The target is a STAS/SEC14 domain-containing protein from an unclassified Rhodoferax.

Target sequence: MPGSHSTDDFADGRYRPHGRLEVHVEENICIYRAEGPFNLEAILALGKARRAIVEEWGDRGPASATIVQFYTSMLMSQDALDAYTMGMQMHLTKTKPNVAVAWVVAPTVEGRSIMLRHFEKIFASLNVPWKSFERLDEASAWVQSKVDAALRP

Starting minibinder sequence: MLSEELKKMMKIADENWDAFSDFILENRKLFSKVAKASKKDPEEFYKALEKFLKAFFEYLENQ

Co-folded model of the target and the binder:
């Protein structure tokens, strides 16, 4: 699919990412498919993929949003979690905040409860409008409502 | 202030993410200090992060 990126595309062979993330853009919504668990290498590769998306698509306007669909596991090692948090802070110095960030995590995803508690705090501290859902259709509806609200004159 | 200078350093690392990623992976023990500092308190975290970013800037100058 045109406009799709994977963390596999940014692995250098010396350092093996554990887990995989794929990302593509549909209009103003950036959609990730994320299959953990994730080590530091995977999170650093995600940073490369995100920057490639920004370079390719640029500013998606005032109503950009993100959906992340987690599969299998969402566990991160502590260094991966720290790198993710630091990477988000760095990325936000250059891009407009999303109007909505939705995480889709089915109850069967490993590490769900502990990681959602961690990320709730992280996204709150960064003033990122974040919410988790069990189902994609719930997340999509919520994201669309935020996008529609941001586009109202 | 120290937070404004740290913000500037973080922006430069973001602009050089590929090199920063390589630096982190080649210096895992040093990066681990940043991670450990985050468990103590915010001031220790910022001090550790600043030292790490200064080391990264030296790495960039020597490429």

All structures and binding effects here are computed predictions, not measurements.

Round 1 applies L2F+K11E to the starting binder, our first reference. L2, in a loop, has no steady contact with the target, and K11, on helix 1, only grazes target T93. With this pair included, the binder is predicted to outbind the reference. F2 now brushes target Q89, while E11 rests against target K94. An acid probably suits that lysine's neighborhood better than another positive charge, though either mutation could be responsible. Both enter the reference.

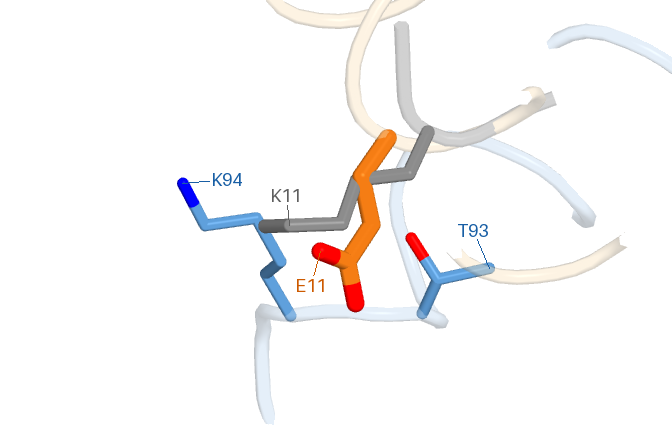
K11E near target T93 and K94, with the old side chain in gray, the new one in orange and target residues in blue. Dashes in these pictures mark polar contacts in a single prediction; the description keeps to bonds found in a majority of the models.

Round 2 tries E11K+V34A. Binder E11 lies against target K94, and V34, on helix 3, lightly touches target M86. If these mutations go ahead, the reference is expected to remain the better binder. Neither new side chain holds a steady contact. Restoring a positive charge near K94 and trimming a hydrophobic group near M86 may both contribute.

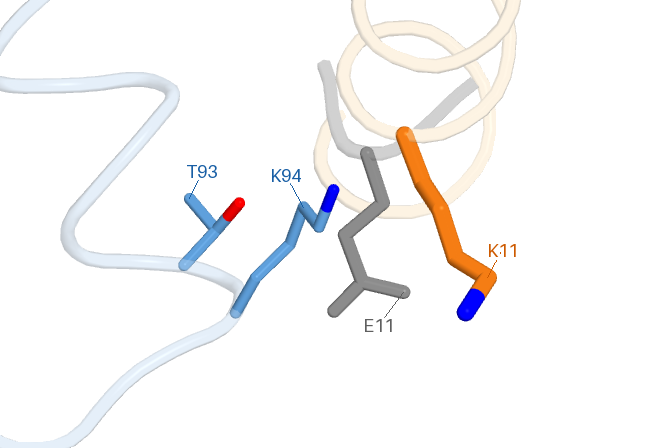
E11K beside target T93 and K94.

Round 3 is K7E+F20R. K7, on helix 1, has no steady target partner, while F20, on helix 2, sits against target M86 and M90. Introduced into the reference, the pair produces a large loss in predicted binding. E7 also finds no partner. R20 gives up the methionines and lies near the like charge of target R51, and binder W17 loses its hydrogen bond to the backbone of target L44. Putting a charge on a hydrophobic patch is the likelier cause.

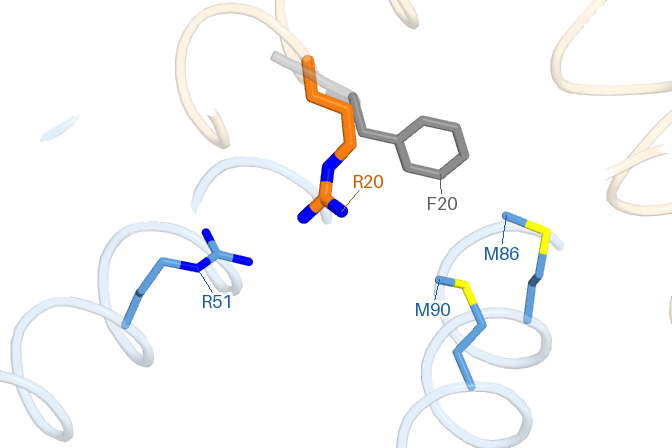
F20R with target R51, M86 and M90.

Round 4 brings E11N+L25Q. Binder E11 contacts target K94, and L25, on helix 2, nestles among target Y15, L40, E41 and L44. The predicted change in binding is a decrease. N11 only skims K94, and Q25 keeps just L44. A polar amide seems a poor substitute for leucine in this largely hydrophobic spot, although the lost acid may matter too.

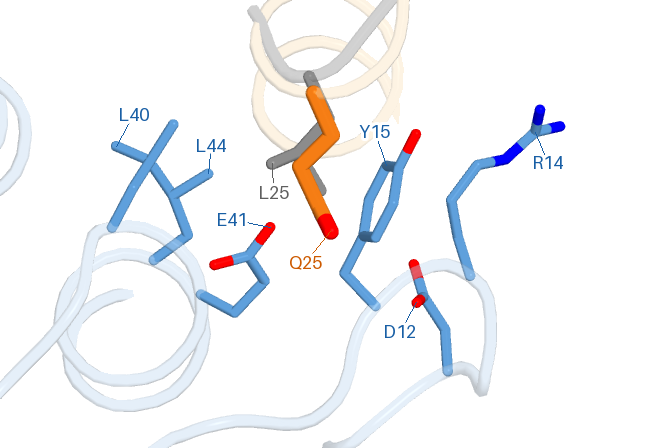
L25Q with target D12, R14, Y15, L40, E41 and L44.

Round 5 tests E15D+L25H. E15, on helix 1, forms a salt bridge with target K94, and L25 occupies the same patch as before. As long as both mutations are present, the binder is expected to underperform the reference. D15 preserves the bridge. H25 touches target Y15 and hydrogen-bonds to E41 but lets go of L40 and L44, which points to lost hydrophobic contact as the cost.

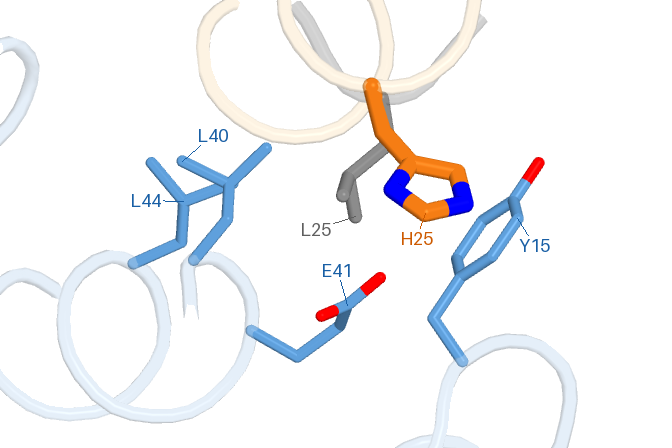
L25H among target Y15, L40, E41 and L44.

Round 6 changes two aromatics with F20D+F31Y. Binder F20 covers target M86 and M90, and F31, on helix 3, meets target D82, A83 and M86. If both are replaced, the reference is predicted to be the far better binder. Y31 retains A83 and M86, whereas D20 has no steady contact, and binder W17 again loses its hydrogen bond. As in round 3, a charge at position 20 is the main suspect, but it is not tested alone.

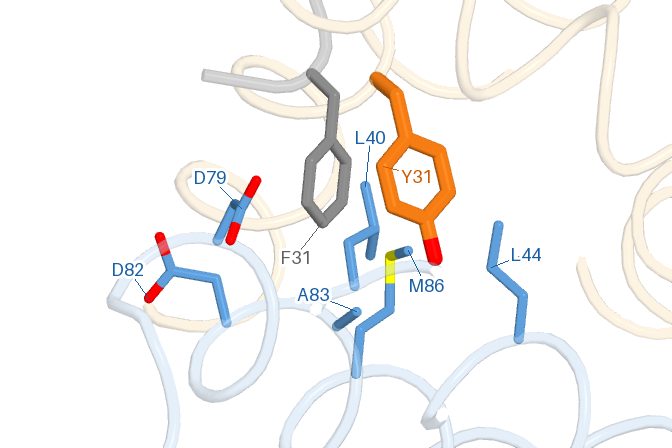
F31Y with target L40, L44, D79, D82, A83 and M86.

Round 7 makes the single mutation L25F, at the leucine touching target Y15, L40, E41 and L44. Placed in the reference, it lowers modelled binding. The ring reaches Y15 and E41 but not the two target leucines. Hydrophobicity alone is apparently not enough here, and shape matters as well.

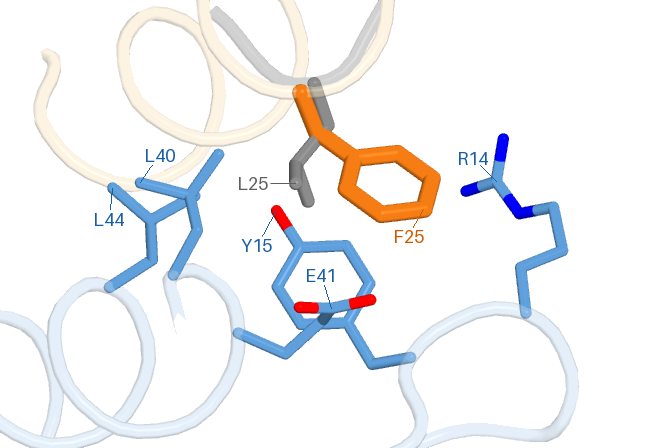
L25F with target R14, Y15, L40, E41 and L44.

Round 8 is I24V+F31G. I24, on helix 2, leans on target L40 and L44, and F31 on target D82, A83 and M86. The computed effect on binding is a large decrease. V24 keeps its partners, but G31 has no side chain to offer, and binder F20 also slips off target M86. Removing the ring probably does most of the damage, and glycine may also loosen the helix.

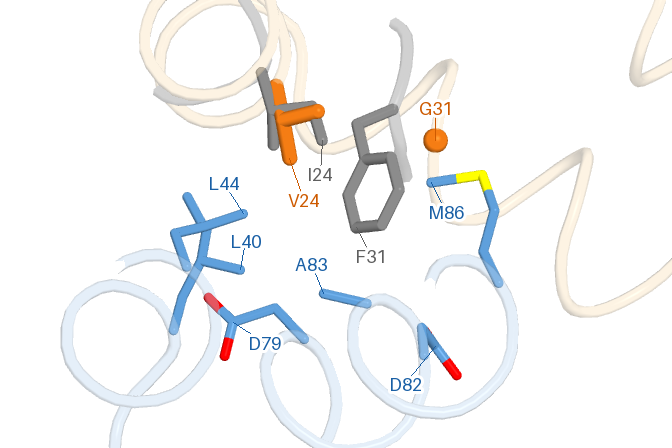
I24V+F31G with target L40, L44, D79, D82, A83 and M86.

Round 9 tries S38R, at a helix 3 serine with no steady target contact. With this mutation included, the binder is predicted to outbind the reference. R38 lies against target T85 and hydrogen-bonds to Q89, while target M86 trades contact with binder F20 for binder F45. The long arginine seems to span a gap that serine cannot. S38R joins the reference.

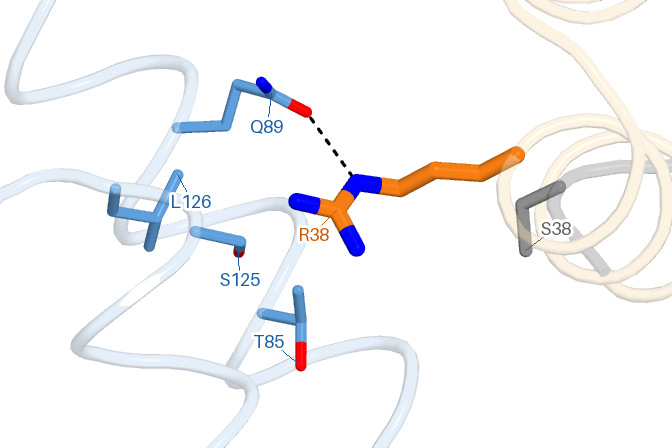
S38R with target T85, Q89, S125 and L126.

Round 10 tests L25S, shrinking the side chain that meets target Y15, L40, E41 and L44. If it goes ahead, the updated reference is expected to bind better than the mutant. S25 makes only a hydrogen bond to E41, which apparently cannot repay the lost packing.

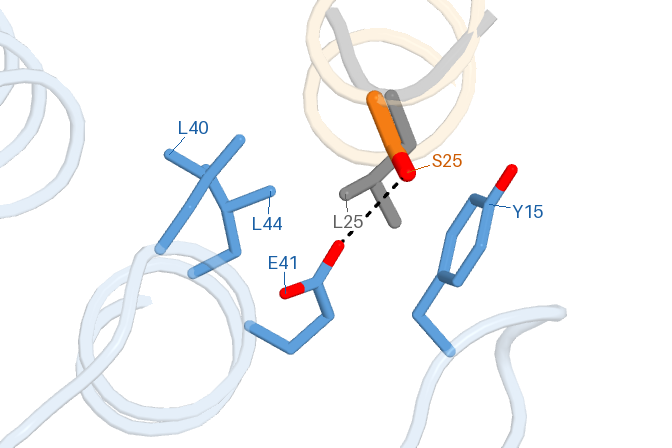
L25S with target Y15, L40, E41 and L44.

Round 11 puts L25H into that same patch, this time alone. Introduced into the reference, it produces a loss in predicted binding. H25 touches and hydrogen-bonds to target E41 only, and binder I24 loses target L44. This supports the idea that histidine was the liability in round 5.

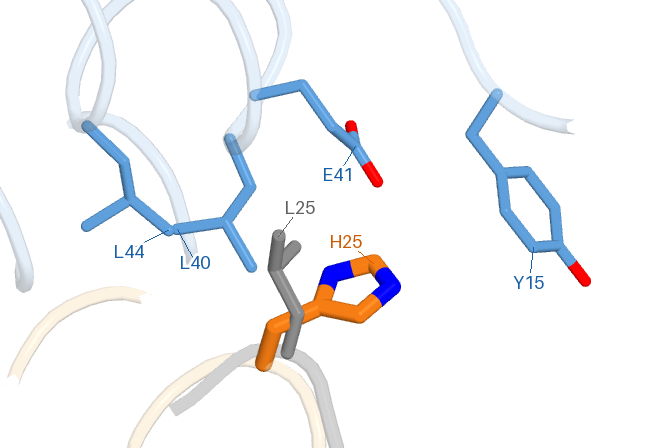
L25H with target Y15, L40, E41 and L44.

Round 12 makes A35L+K39G on helix 3, where A35 touches target D82 and K39 forms a salt bridge with it. The predicted change in binding is a steep drop. L35 contacts target D79 and D82, while G39 makes no steady contact. The lost bridge, a greasy side chain beside acids and a flexible glycine are all plausible causes.

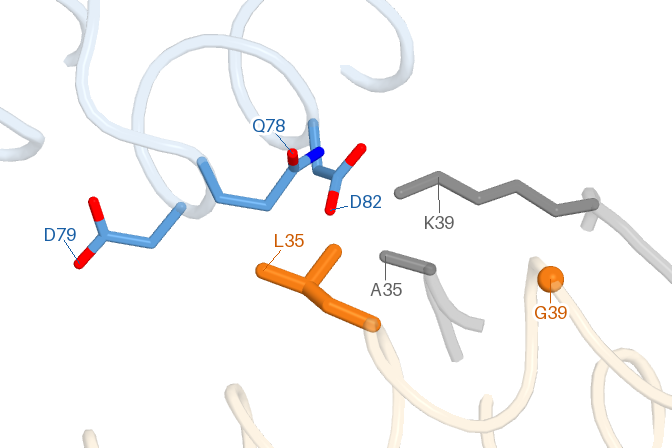
A35L+K39G with target Q78, D79 and D82.

Round 13 is K39E+L53V. Binder K39 pairs with target D82, and L53, on helix 4, just grazes target M90. As long as it carries both mutations, the binder is expected to fall far short of the reference. E39 merely brushes target Q78, and V53 has no steady contact. Binder E15 also loses its bridge to target K94. Together with round 12, this suggests that the positive charge at 39 matters, though neither round isolates it.

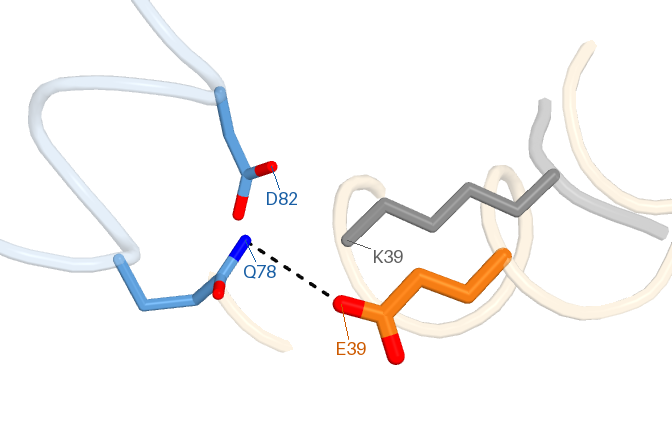
K39E near target Q78 and D82.

Round 14 tries I24F+L25I. Both original residues touch target L40 and L44, and L25 also reaches target Y15 and E41. If the pair goes ahead, the reference is predicted to win by a wide margin. F24 adds target A83, and I25 drops E41. On helix 3, binder F31 loses A83, and A35 and K39 lose target D82. The bulkier ring may be crowding that helix away from the target.

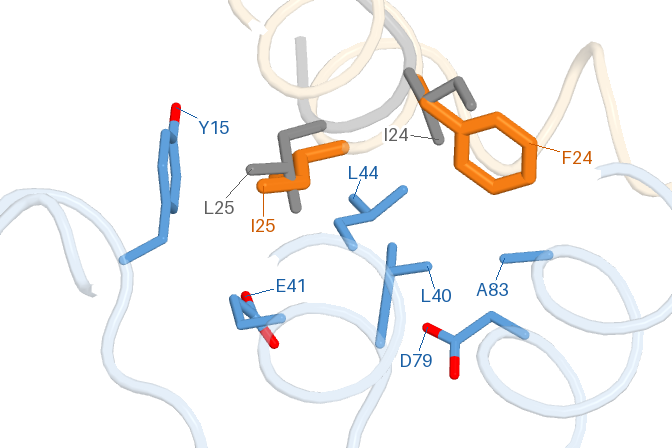
I24F+L25I with target Y15, L40, E41, L44, D79 and A83.

Round 15 makes S21I, at a helix 2 serine resting on target L44. Added to the reference, it produces a large loss in computed binding. I21 touches target L44 and K48, while on helix 1, M10 loses target Q89 and T93, and E11 loses target K94. The local contacts do not explain the drop, but a larger, branched side chain may shift how the binder sits.

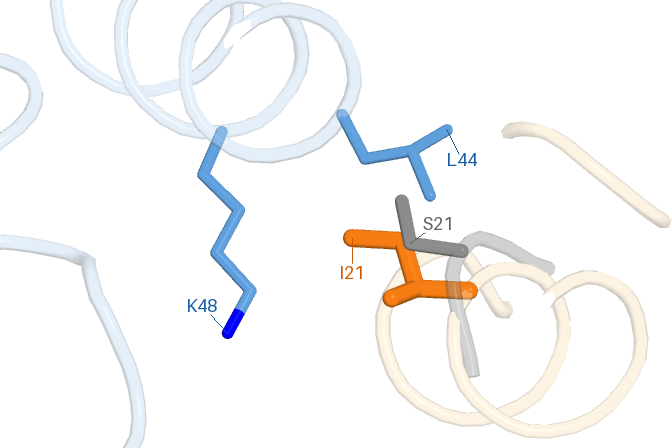
S21I beside target L44 and K48.

Round 16 tests F31V, replacing the ring that meets target D82, A83 and M86. The modelled effect on binding is a decrease. V31 keeps the same partners, presumably covering them less fully. Farther away, binder F2 and M10 lose target Q89, and E11 loses target K94.

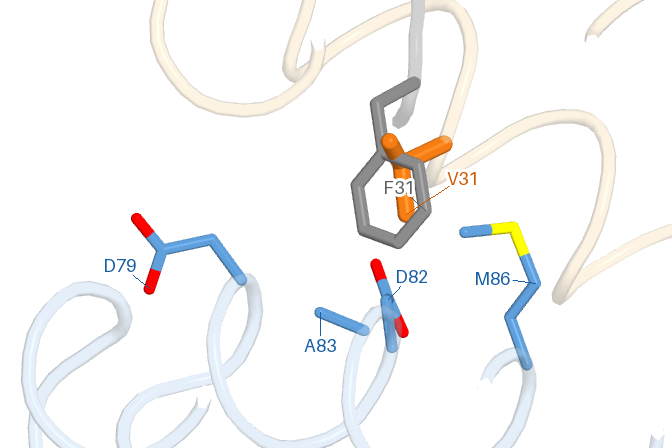
F31V with target D79, D82, A83 and M86.

Round 17 is E15D+F45Y. Binder E15 bridges to target K94, and F45, on helix 4, contacts target M86 and Q89. With both mutations included, the binder is predicted to outbind the reference. D15 keeps the bridge, and Y45 leaves M86 but hydrogen-bonds to Q89. Binder R38 swaps its bond to Q89 for a salt bridge with target D82, and binder V34 settles against M86. The new hydroxyl may free the arginine to pair with an acid, though D15 could also contribute. Both mutations are kept.

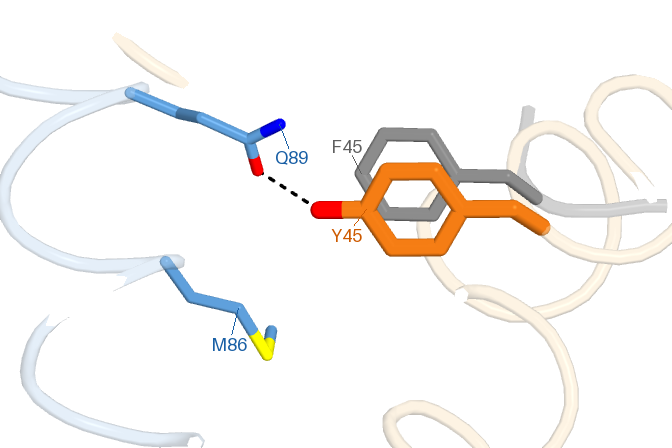
F45Y with target M86 and Q89.

The best design overall is therefore L2F+K11E+E15D+S38R+F45Y. It is predicted to bind far better than the start, with a confidently modelled interface.

Final sequence: MFSEELKKMMEIADDNWDAFSDFILENRKLFSKVAKARKKDPEEYYKALEKFLKAFFEYLENQ

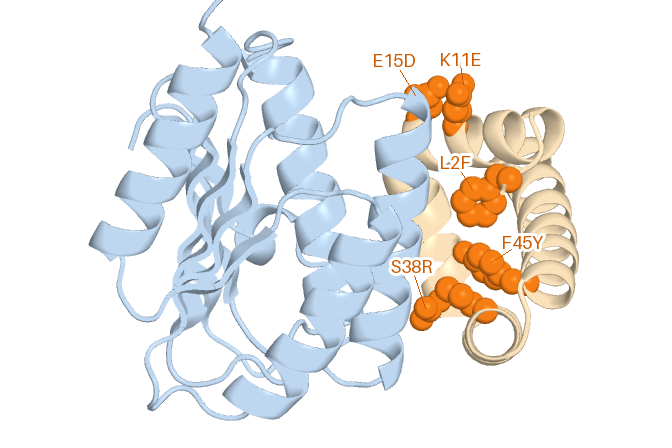
The final complex, with the target in pale blue, the binder in pale orange and side chains that differ from the start as orange spheres.

For this target, the predictions favor a closely fitted hydrophobic center. Binder I24 and L25 cover target L40 and L44, F20 meets target M90, and F31 lies over target A83 and M86. Binder W17, never mutated, sits along target G47, K48, R51 and G87 and hydrogen-bonds to the L44 backbone. Single mutations give the clearest preferences: leucine at 25, phenylalanine over valine at 31, and small serine over isoleucine at 21.

Around that center, the predictions favor complementary charges and hydrogen bonds. That means acids at binder 11, 14 and 15 near target K94, with D14 also pairing with target R51. It also means long basic side chains at 38 and 39 facing target D82, and a tyrosine at 45 reaching target Q89. Of these, only R38 is tested on its own.

The predictions argue against charges at binder 20, glycine at 31, added bulk at 21 or 24, and losing the lysine at 39, although most of that evidence comes from paired mutations. They also disfavor trading the fit of L25 for a hydrogen bond. New polar contacts seem to pay off at the rim, where they leave the hydrophobic center largely intact.